Designing a minibinder against an arsenate reductase

The target is an arsenate reductase from Ignatzschineria, or possibly one domain of it.

Target sequence: MIVYGIKNCDTMKKAFTWLDNHKIDYQFQDYRNPPLPAETLLELIDKIGLDQLVNKRSTSWRALSESEKKSVMERSEAVAILQAHPTLIKRPVVVTADQAFVGFSDALYSETFLK

The binding site is rich in positive charge. The target's loops contribute I6, N8, C9, R32, R57, S58 and R91, and its helices contribute D10, K13, K14, T59, R62 and T87.

The starting design is a helical minibinder of 94 residues: SELEEILDIISMKAAKQNAEEKGLMSTYKKHADKIEDFMDSLYEAVLDDPNAKTPDDVLEVFLEVLEDREGKLSDDLVNFLRAFYEFLRRIFNQ

Structure prediction before any mutation:
């Protein structure tokens, strides 16, 4: 299981604490340095969707031009923008063998990992 | 809308301007990721609050988010965010 995000984020720390407390193994991959490869981003886009993956409530979104806002919501153009502005990506991103999803809550993780 | 204009003012550019004005550039650079994360949390809290409509409402939400996180943040970052609150308060009262 791979968990993507930014290490120094409050939501990431909550997710790590929850996984550690439940003794669930994971690999962490920071998606800012280096940016995720294009193949990885396309897989996330295909599994999760740009509407769920892109954080339109972020400071990074507000910093985008109107052209960039349109382009980042198009699969063919999104990768370059997400690589240049990784904080547009919601966090955590979790990829297991069977699924990919974004965000953290106790309810979401309990439903996913503790059935 | 007025709320969107208020949130556009609360930016990493504004946080950097606060840092330059207060002599806190080393703190800003050290904690840039955490400052951005704080502001993203502020945006979420404001946008989810049906009563947050004015600059004073947004500043109140700022303090609520800061108070929720103070125990988890280093003292220098808390001091930076309090200075940033006062910087924003001055801008909105101009």
């Amino acid at each position: 299981m791979i968990v993507y995000g930014i290490k120094n984020c409050d939501t990431m720390k909550k997710a790590f604490t929850w996984l550690d407390n439940h003794k669930i193994d994971y690999q962490f991959q920071d998606y800012r340095n280096p940016p995720l490869p294009a193949e990885t981003l396309l897989e996330l886009i295909d599994k999760i969707g740009l509407d769920q993956l892109v954080n339109k409530r972020s400071t990074s979104w507000r910093a985008l031009s109107e052209s960039e806002k349109k382009s980042v919501m198009e699969r063919s153009e999104a990768v370059a923008i997400l690589q240049a502005h990784p904080t547009l990506i919601k966090r955590p991103v979790v990829v297991t063998a069977d699924q990919a999803f974004v965000g953290f809550s106790d309810a979401l993780y309990s439903e996913t990992f503790l059935k | 809308s007025e709320l969107e204009e208020i949130l556009d003012i609360i930016s990493m550019k504004a946080a950097k301007q606060n840092a330059e004005e207060k002599g806190l550039m080393s703190t800003y650079k050290k904690h840039a990721d955490k400052i951005e994360d704080f502001m993203d949390s502020l945006y979420e809290a404001v946008l989810d609050d049906p009563n947050a409509k004015t600059p004073d409402d947004v500043l109140e939400v700022f303090l609520e988010v800061l108070e929720d996180r103070e125990g988890k943040l280093s003292d220098d970052l808390v001091n930076f965010l309090r200075a940033f609150y006062e910087f924003l308060r001055r801008i909105f009262n101009q």

All structures and binding changes here come from a computer model's assessment of each variant, and none is measured. Each mutant carries one substitution in the binder and is compared with the parent, the best design up to that point.

Problem: Y43, on binder helix 3, lies against the target's R57, S58, T59 and R62. What does Y43H do?

Solution: It is expected to reduce affinity, so Y43 stays. The model cannot place this mutant reliably, which leaves its contacts unknown. Histidine's smaller ring probably covers less of this patch than tyrosine does.

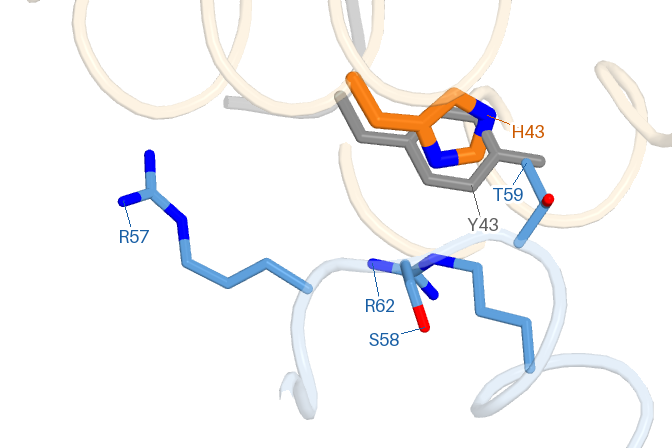
Y43H, with the old side chain in gray, the new one in orange, and target residues R57, S58, T59 and R62 in blue. Dashes in these pictures mark polar contacts in a single prediction; some don't hold up in repeat predictions, and the text doesn't count them.

Problem: On binder helix 1, L7 rests against the target's R62. How does L7V fare?

Solution: A large drop in affinity is predicted, and leucine is retained. No dependable structure emerges. Valine is shorter and less suited to helices, so it may fall short of the arginine or unsettle helix 1.

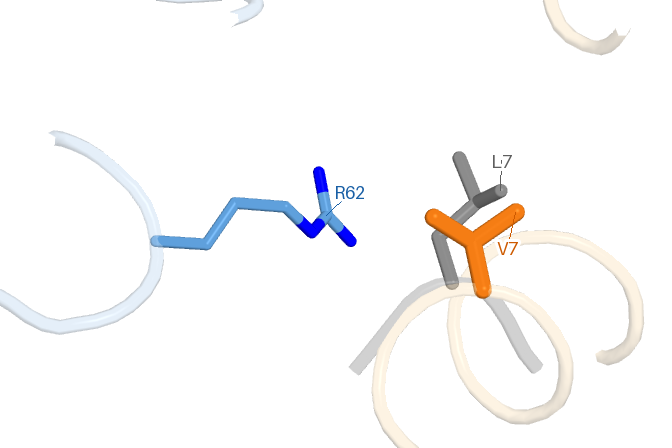
L7V beside target residue R62.

Problem: D48, on binder helix 3, forms a salt bridge with the target's R57. What follows from D48N?

Solution: This substitution is expected to reduce affinity and is set aside. The mutant's position on the target is uncertain, but asparagine is close to aspartate in size and has no charge, which points to the lost salt bridge as the cause.

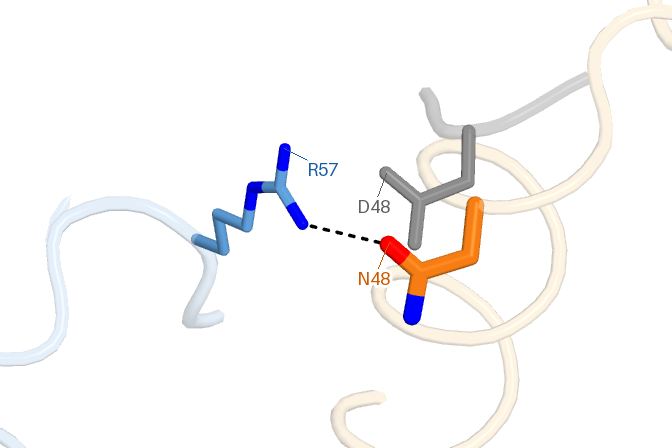
D48N beside target residue R57.

Problem: D33, also on binder helix 3, pairs with the target's R32. What happens with D33Y?

Solution: Predicted affinity falls, and the parent stands. The model gives no trustworthy view of the tyrosine. A bulky, neutral ring presumably makes a poor substitute for a small acid facing arginine.

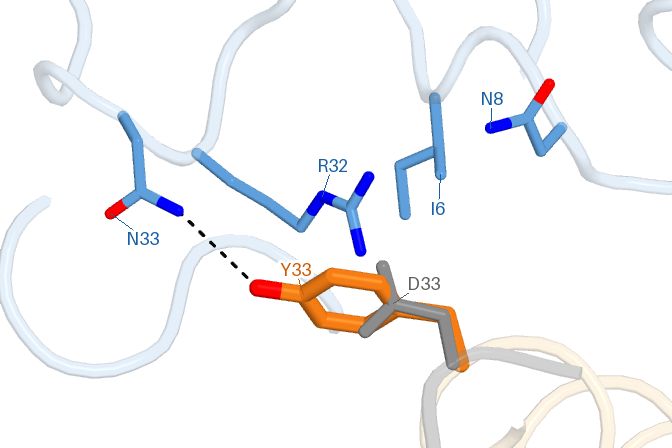
D33Y with target residues I6, N8, R32 and N33.

Problem: E44, on binder helix 3, lies along the target's R57 and forms a salt bridge with it. What is the effect of E44L?

Solution: It is expected to reduce affinity sharply, so E44 remains. The bound arrangement is unresolved. Leucine could in principle touch the arginine's carbon chain, but it cannot attract the charged tip, and that may be what is missing.

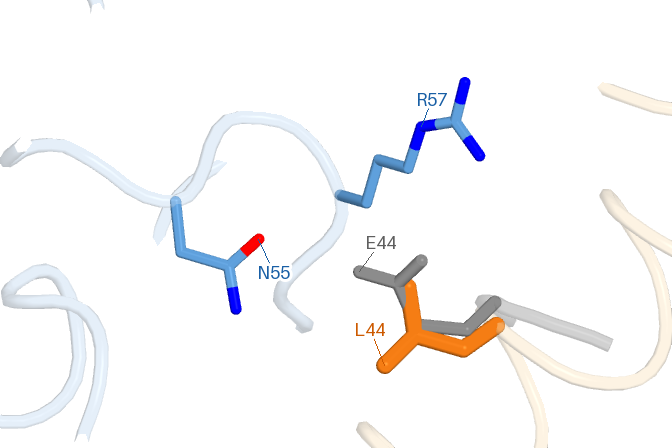
E44L with target residues N55 and R57.

Problem: Binder D48 pairs its charge with the target's R57. How does D48T compare?

Solution: Modelled affinity is lower, and aspartate is kept. There is no reliable complex to inspect. Since threonine and asparagine are both polar and both fall behind, the negative charge seems to be what matters here.

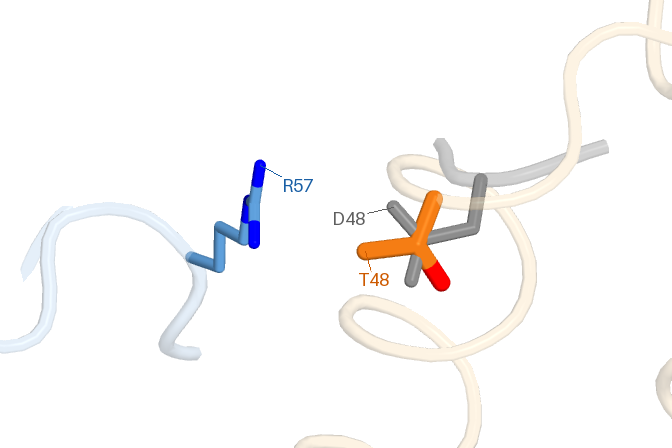
D48T beside target residue R57.

Problem: R69, on binder helix 4, leans against the target's D10. What does R69K change?

Solution: Affinity is predicted to fall steeply, and R69 stays. The model settles on no convincing placement. Both residues are positive, so the loss may reflect arginine's longer reach or its broad, flat guanidinium group.

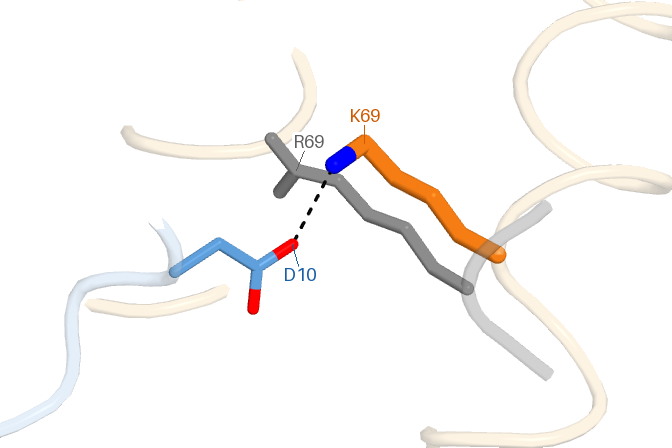
R69K beside target residue D10.

Problem: E36, on binder helix 3, hydrogen bonds to the target's S60 and T87 and sits against the latter. What comes of E36A?

Solution: It is expected to reduce affinity greatly and is not carried forward. Its contacts cannot be read with confidence. Alanine removes both the hydrogen bonds and most of the side chain, probably leaving little to meet the target's T87.

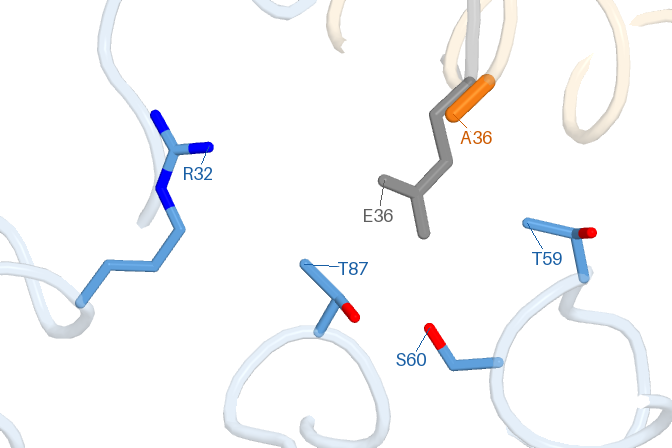
E36A with target residues R32, T59, S60 and T87.

Problem: The ring of binder Y43 spans the target's R57, S58, T59 and R62. How does Y43D fare next to those arginines?

Solution: Much weaker binding is predicted, and tyrosine holds its place. This mutant also lacks a credible bound structure. Together with histidine, aspartate suggests that the position needs a broad contact surface, which a negative charge cannot replace.

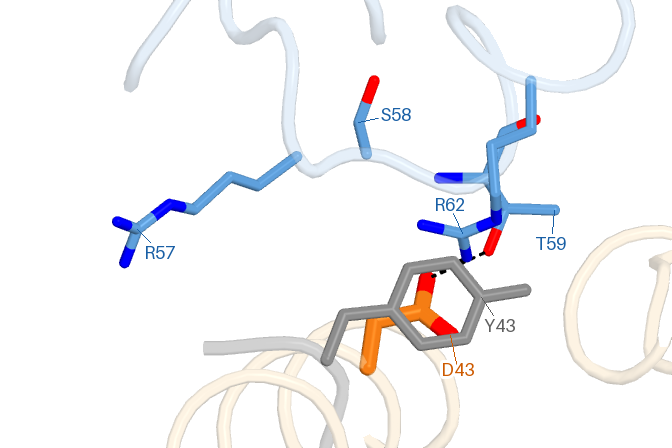
Y43D with target residues R57, S58, T59 and R62.

Problem: K72, on binder helix 4, forms a salt bridge with the target's D10 and lies near the like charge of target K14. What does K72R do?

Solution: It is expected to enhance affinity, and this mutant becomes the parent. R72 keeps both the salt bridge and the unfavorable neighbor, so the contacts do not explain the gain. Arginine may simply meet the carboxylate with better geometry.

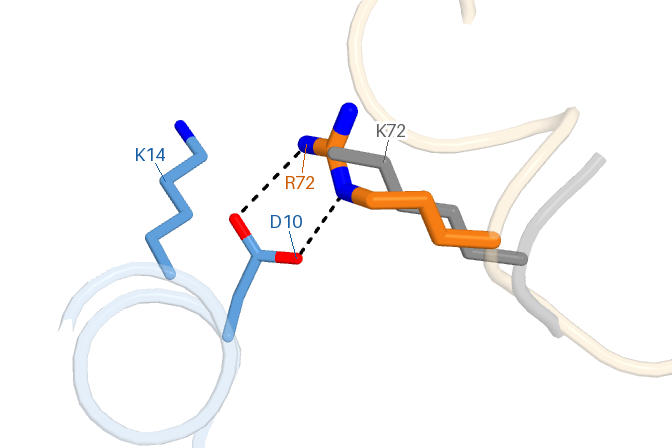
K72R with target residues D10 and K14.

Problem: D8, on binder helix 1, makes a salt bridge to the target's R62. What is the result of D8E?

Solution: Computed affinity declines, so D8 is retained. E8 only grazes target R62, and a new salt bridge elsewhere, between binder D68 and target K14, evidently does not compensate. The extra methylene likely carries the acid out of its best pairing position.

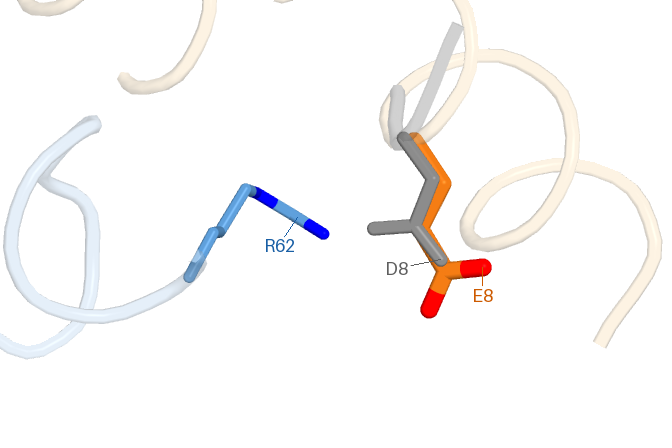
D8E beside target residue R62.

Problem: K34, on binder helix 3, touches the target's N8 and sits close to the positive charge of target K13. What happens with K34E?

Solution: The substitution is expected to enhance affinity greatly, and it joins K72R in the parent. E34 still touches target N8 and now forms a salt bridge with K13. Turning repulsion into attraction is the likely main cause. Elsewhere, binder D33 gains contact with target I6, binder R72 gains a backbone hydrogen bond with target K13, and binder L7 loses contact with target R62.

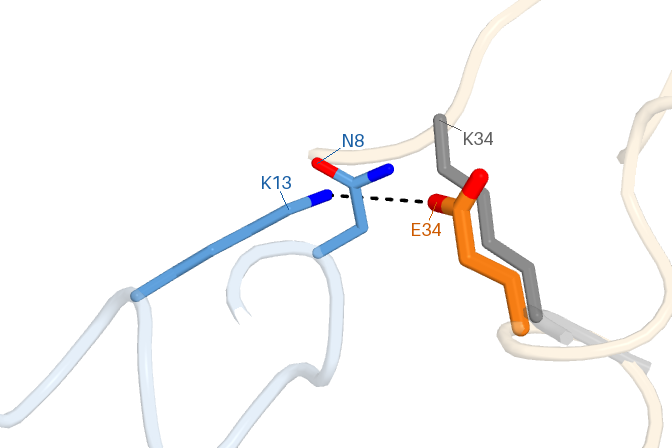
K34E with target residues N8 and K13.

Problem: In this parent, binder E36 rests on the target's T59 and hydrogen bonds to its S60 and T87. How does E36L compare?

Solution: Predicted affinity is about the same, and the parent is unchanged. L36 lies against target T87, while binder E44 gains a backbone hydrogen bond with target R57. Nonpolar contact may roughly repay the loss of glutamate's hydrogen bonds.

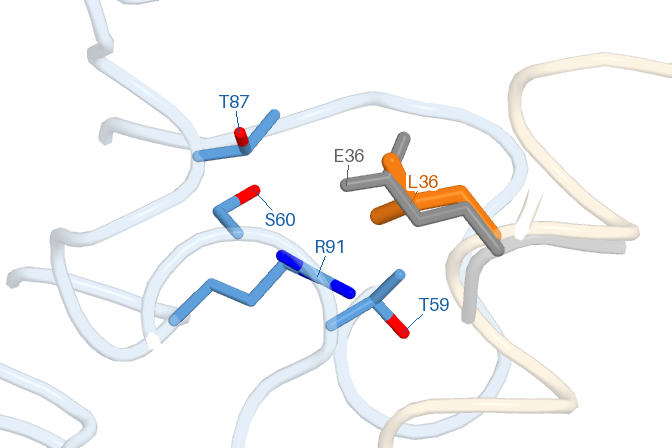
E36L with target residues T59, S60, T87 and R91.

Problem: What does E36I do in place of the same binder glutamate and its contacts with the target's T59, S60 and T87?

Solution: It is expected to reduce affinity and is dropped. I36 meets target T87 just as leucine does, so the contacts alone do not separate them. Isoleucine branches next to the backbone, which may fit this helical position less comfortably.

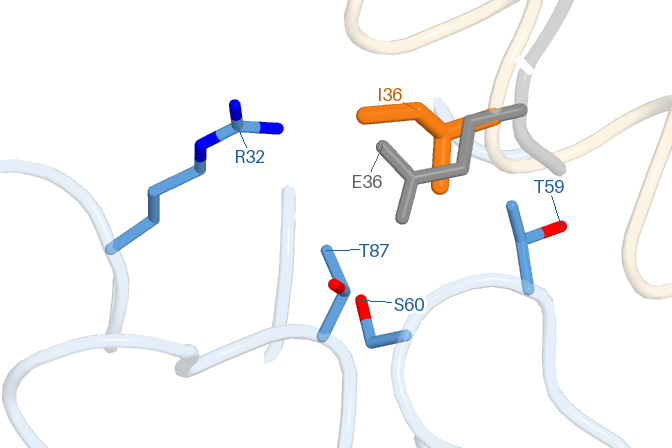
E36I with target residues R32, T59, S60 and T87.

Problem: E4, on binder helix 1, holds the target's R62 through a salt bridge and a backbone hydrogen bond. What follows from E4D?

Solution: Affinity is expected to stay essentially level, and the parent keeps E4. D4 preserves both interactions, although binder E36 slips away from target T59. Either length of acid appears adequate here.

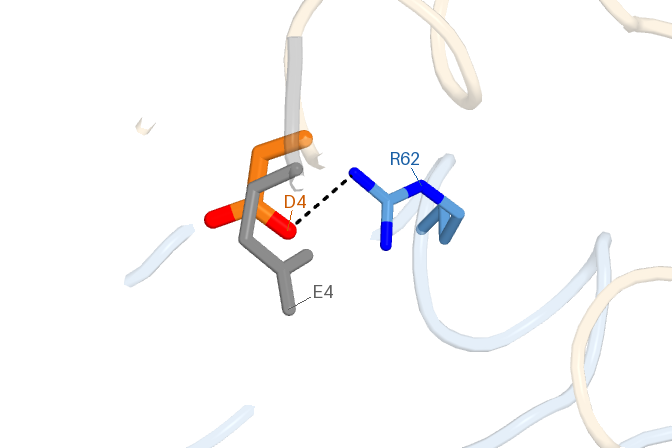
E4D beside target residue R62.

Problem: D68, on binder helix 4, makes only a glancing contact with the target's K14. What is the effect of D68P?

Solution: The model predicts weaker binding, so D68 remains. P68 has no consistent contact with the target, and hydrogen bonds are lost between binder D40 and target T59 and between binder R72 and target K13. Proline lacks the backbone NH that helices use, and may distort helix 4 enough to shift other contacts.

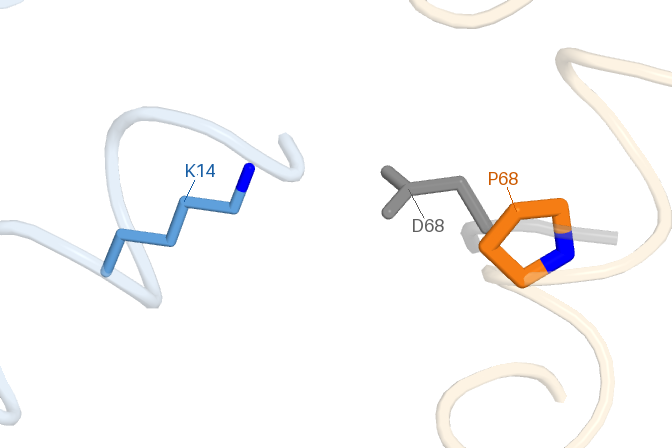
D68P beside target residue K14.

Problem: Binder E36 touches the target's T59 and hydrogen bonds to its S60 and T87. How does E36M fare?

Solution: It is expected to enhance affinity and is adopted into the parent. M36 gives up the hydrogen bonds and settles against target T87. Leucine and isoleucine reach the same residue without a gain, so the advantage may lie in a closer fit by methionine's flexible, unbranched chain, which also supplies the bulk alanine lacks.

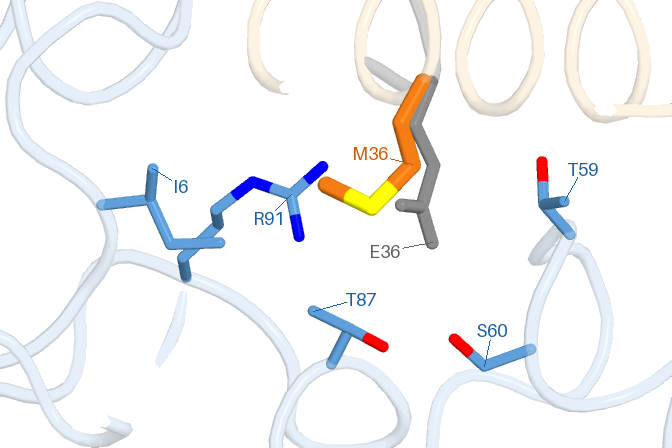
E36M with target residues I6, T59, S60, T87 and R91.

The best design in the series combines K34E, E36M and K72R, and its predicted affinity is far above that of the starting design. Its interface is modelled with confidence, and binder L7 again touches target R62.

Final sequence: SELEEILDIISMKAAKQNAEEKGLMSTYKKHADEIMDFMDSLYEAVLDDPNAKTPDDVLEVFLEVLEDREGRLSDDLVNFLRAFYEFLRRIFNQ

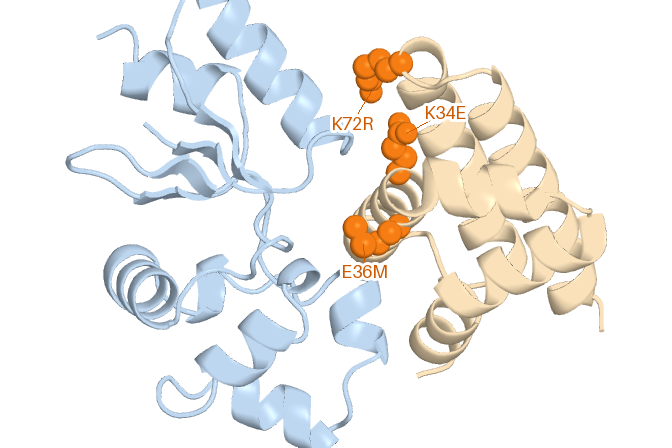
The final complex, with the target in pale blue, the binder in pale orange, and the side chains changed by K34E, E36M and K72R as orange spheres.

The predictions favor a binder whose helix 3 presents acids to the target's positive residues: D33 to R32, E34 to K13, D37 and D40 to R91, and D48 to R57. Binder D37 and D40 also hydrogen bond to the target's backbone, though neither is tested by substitution. Glutamate is strongly preferred to leucine at binder position 44, even though in the final model it lies against target R57, as binder L47 does, without a salt bridge. Among these acids, the favored side chains are a broad tyrosine ring at 43 and a flexible methionine at 36.

On binder helix 1, the predictions favor surrounding target R62 with either acid at position 4, leucine at 7 and aspartate at 8. On helix 4, they favor arginine over lysine at both 69 and 72, facing target D10. The binder features they count against are lysine at 34, neutral replacements for the acids at 33, 44 and 48, smaller side chains at 7 and 43, alanine or isoleucine at 36, and proline at 68.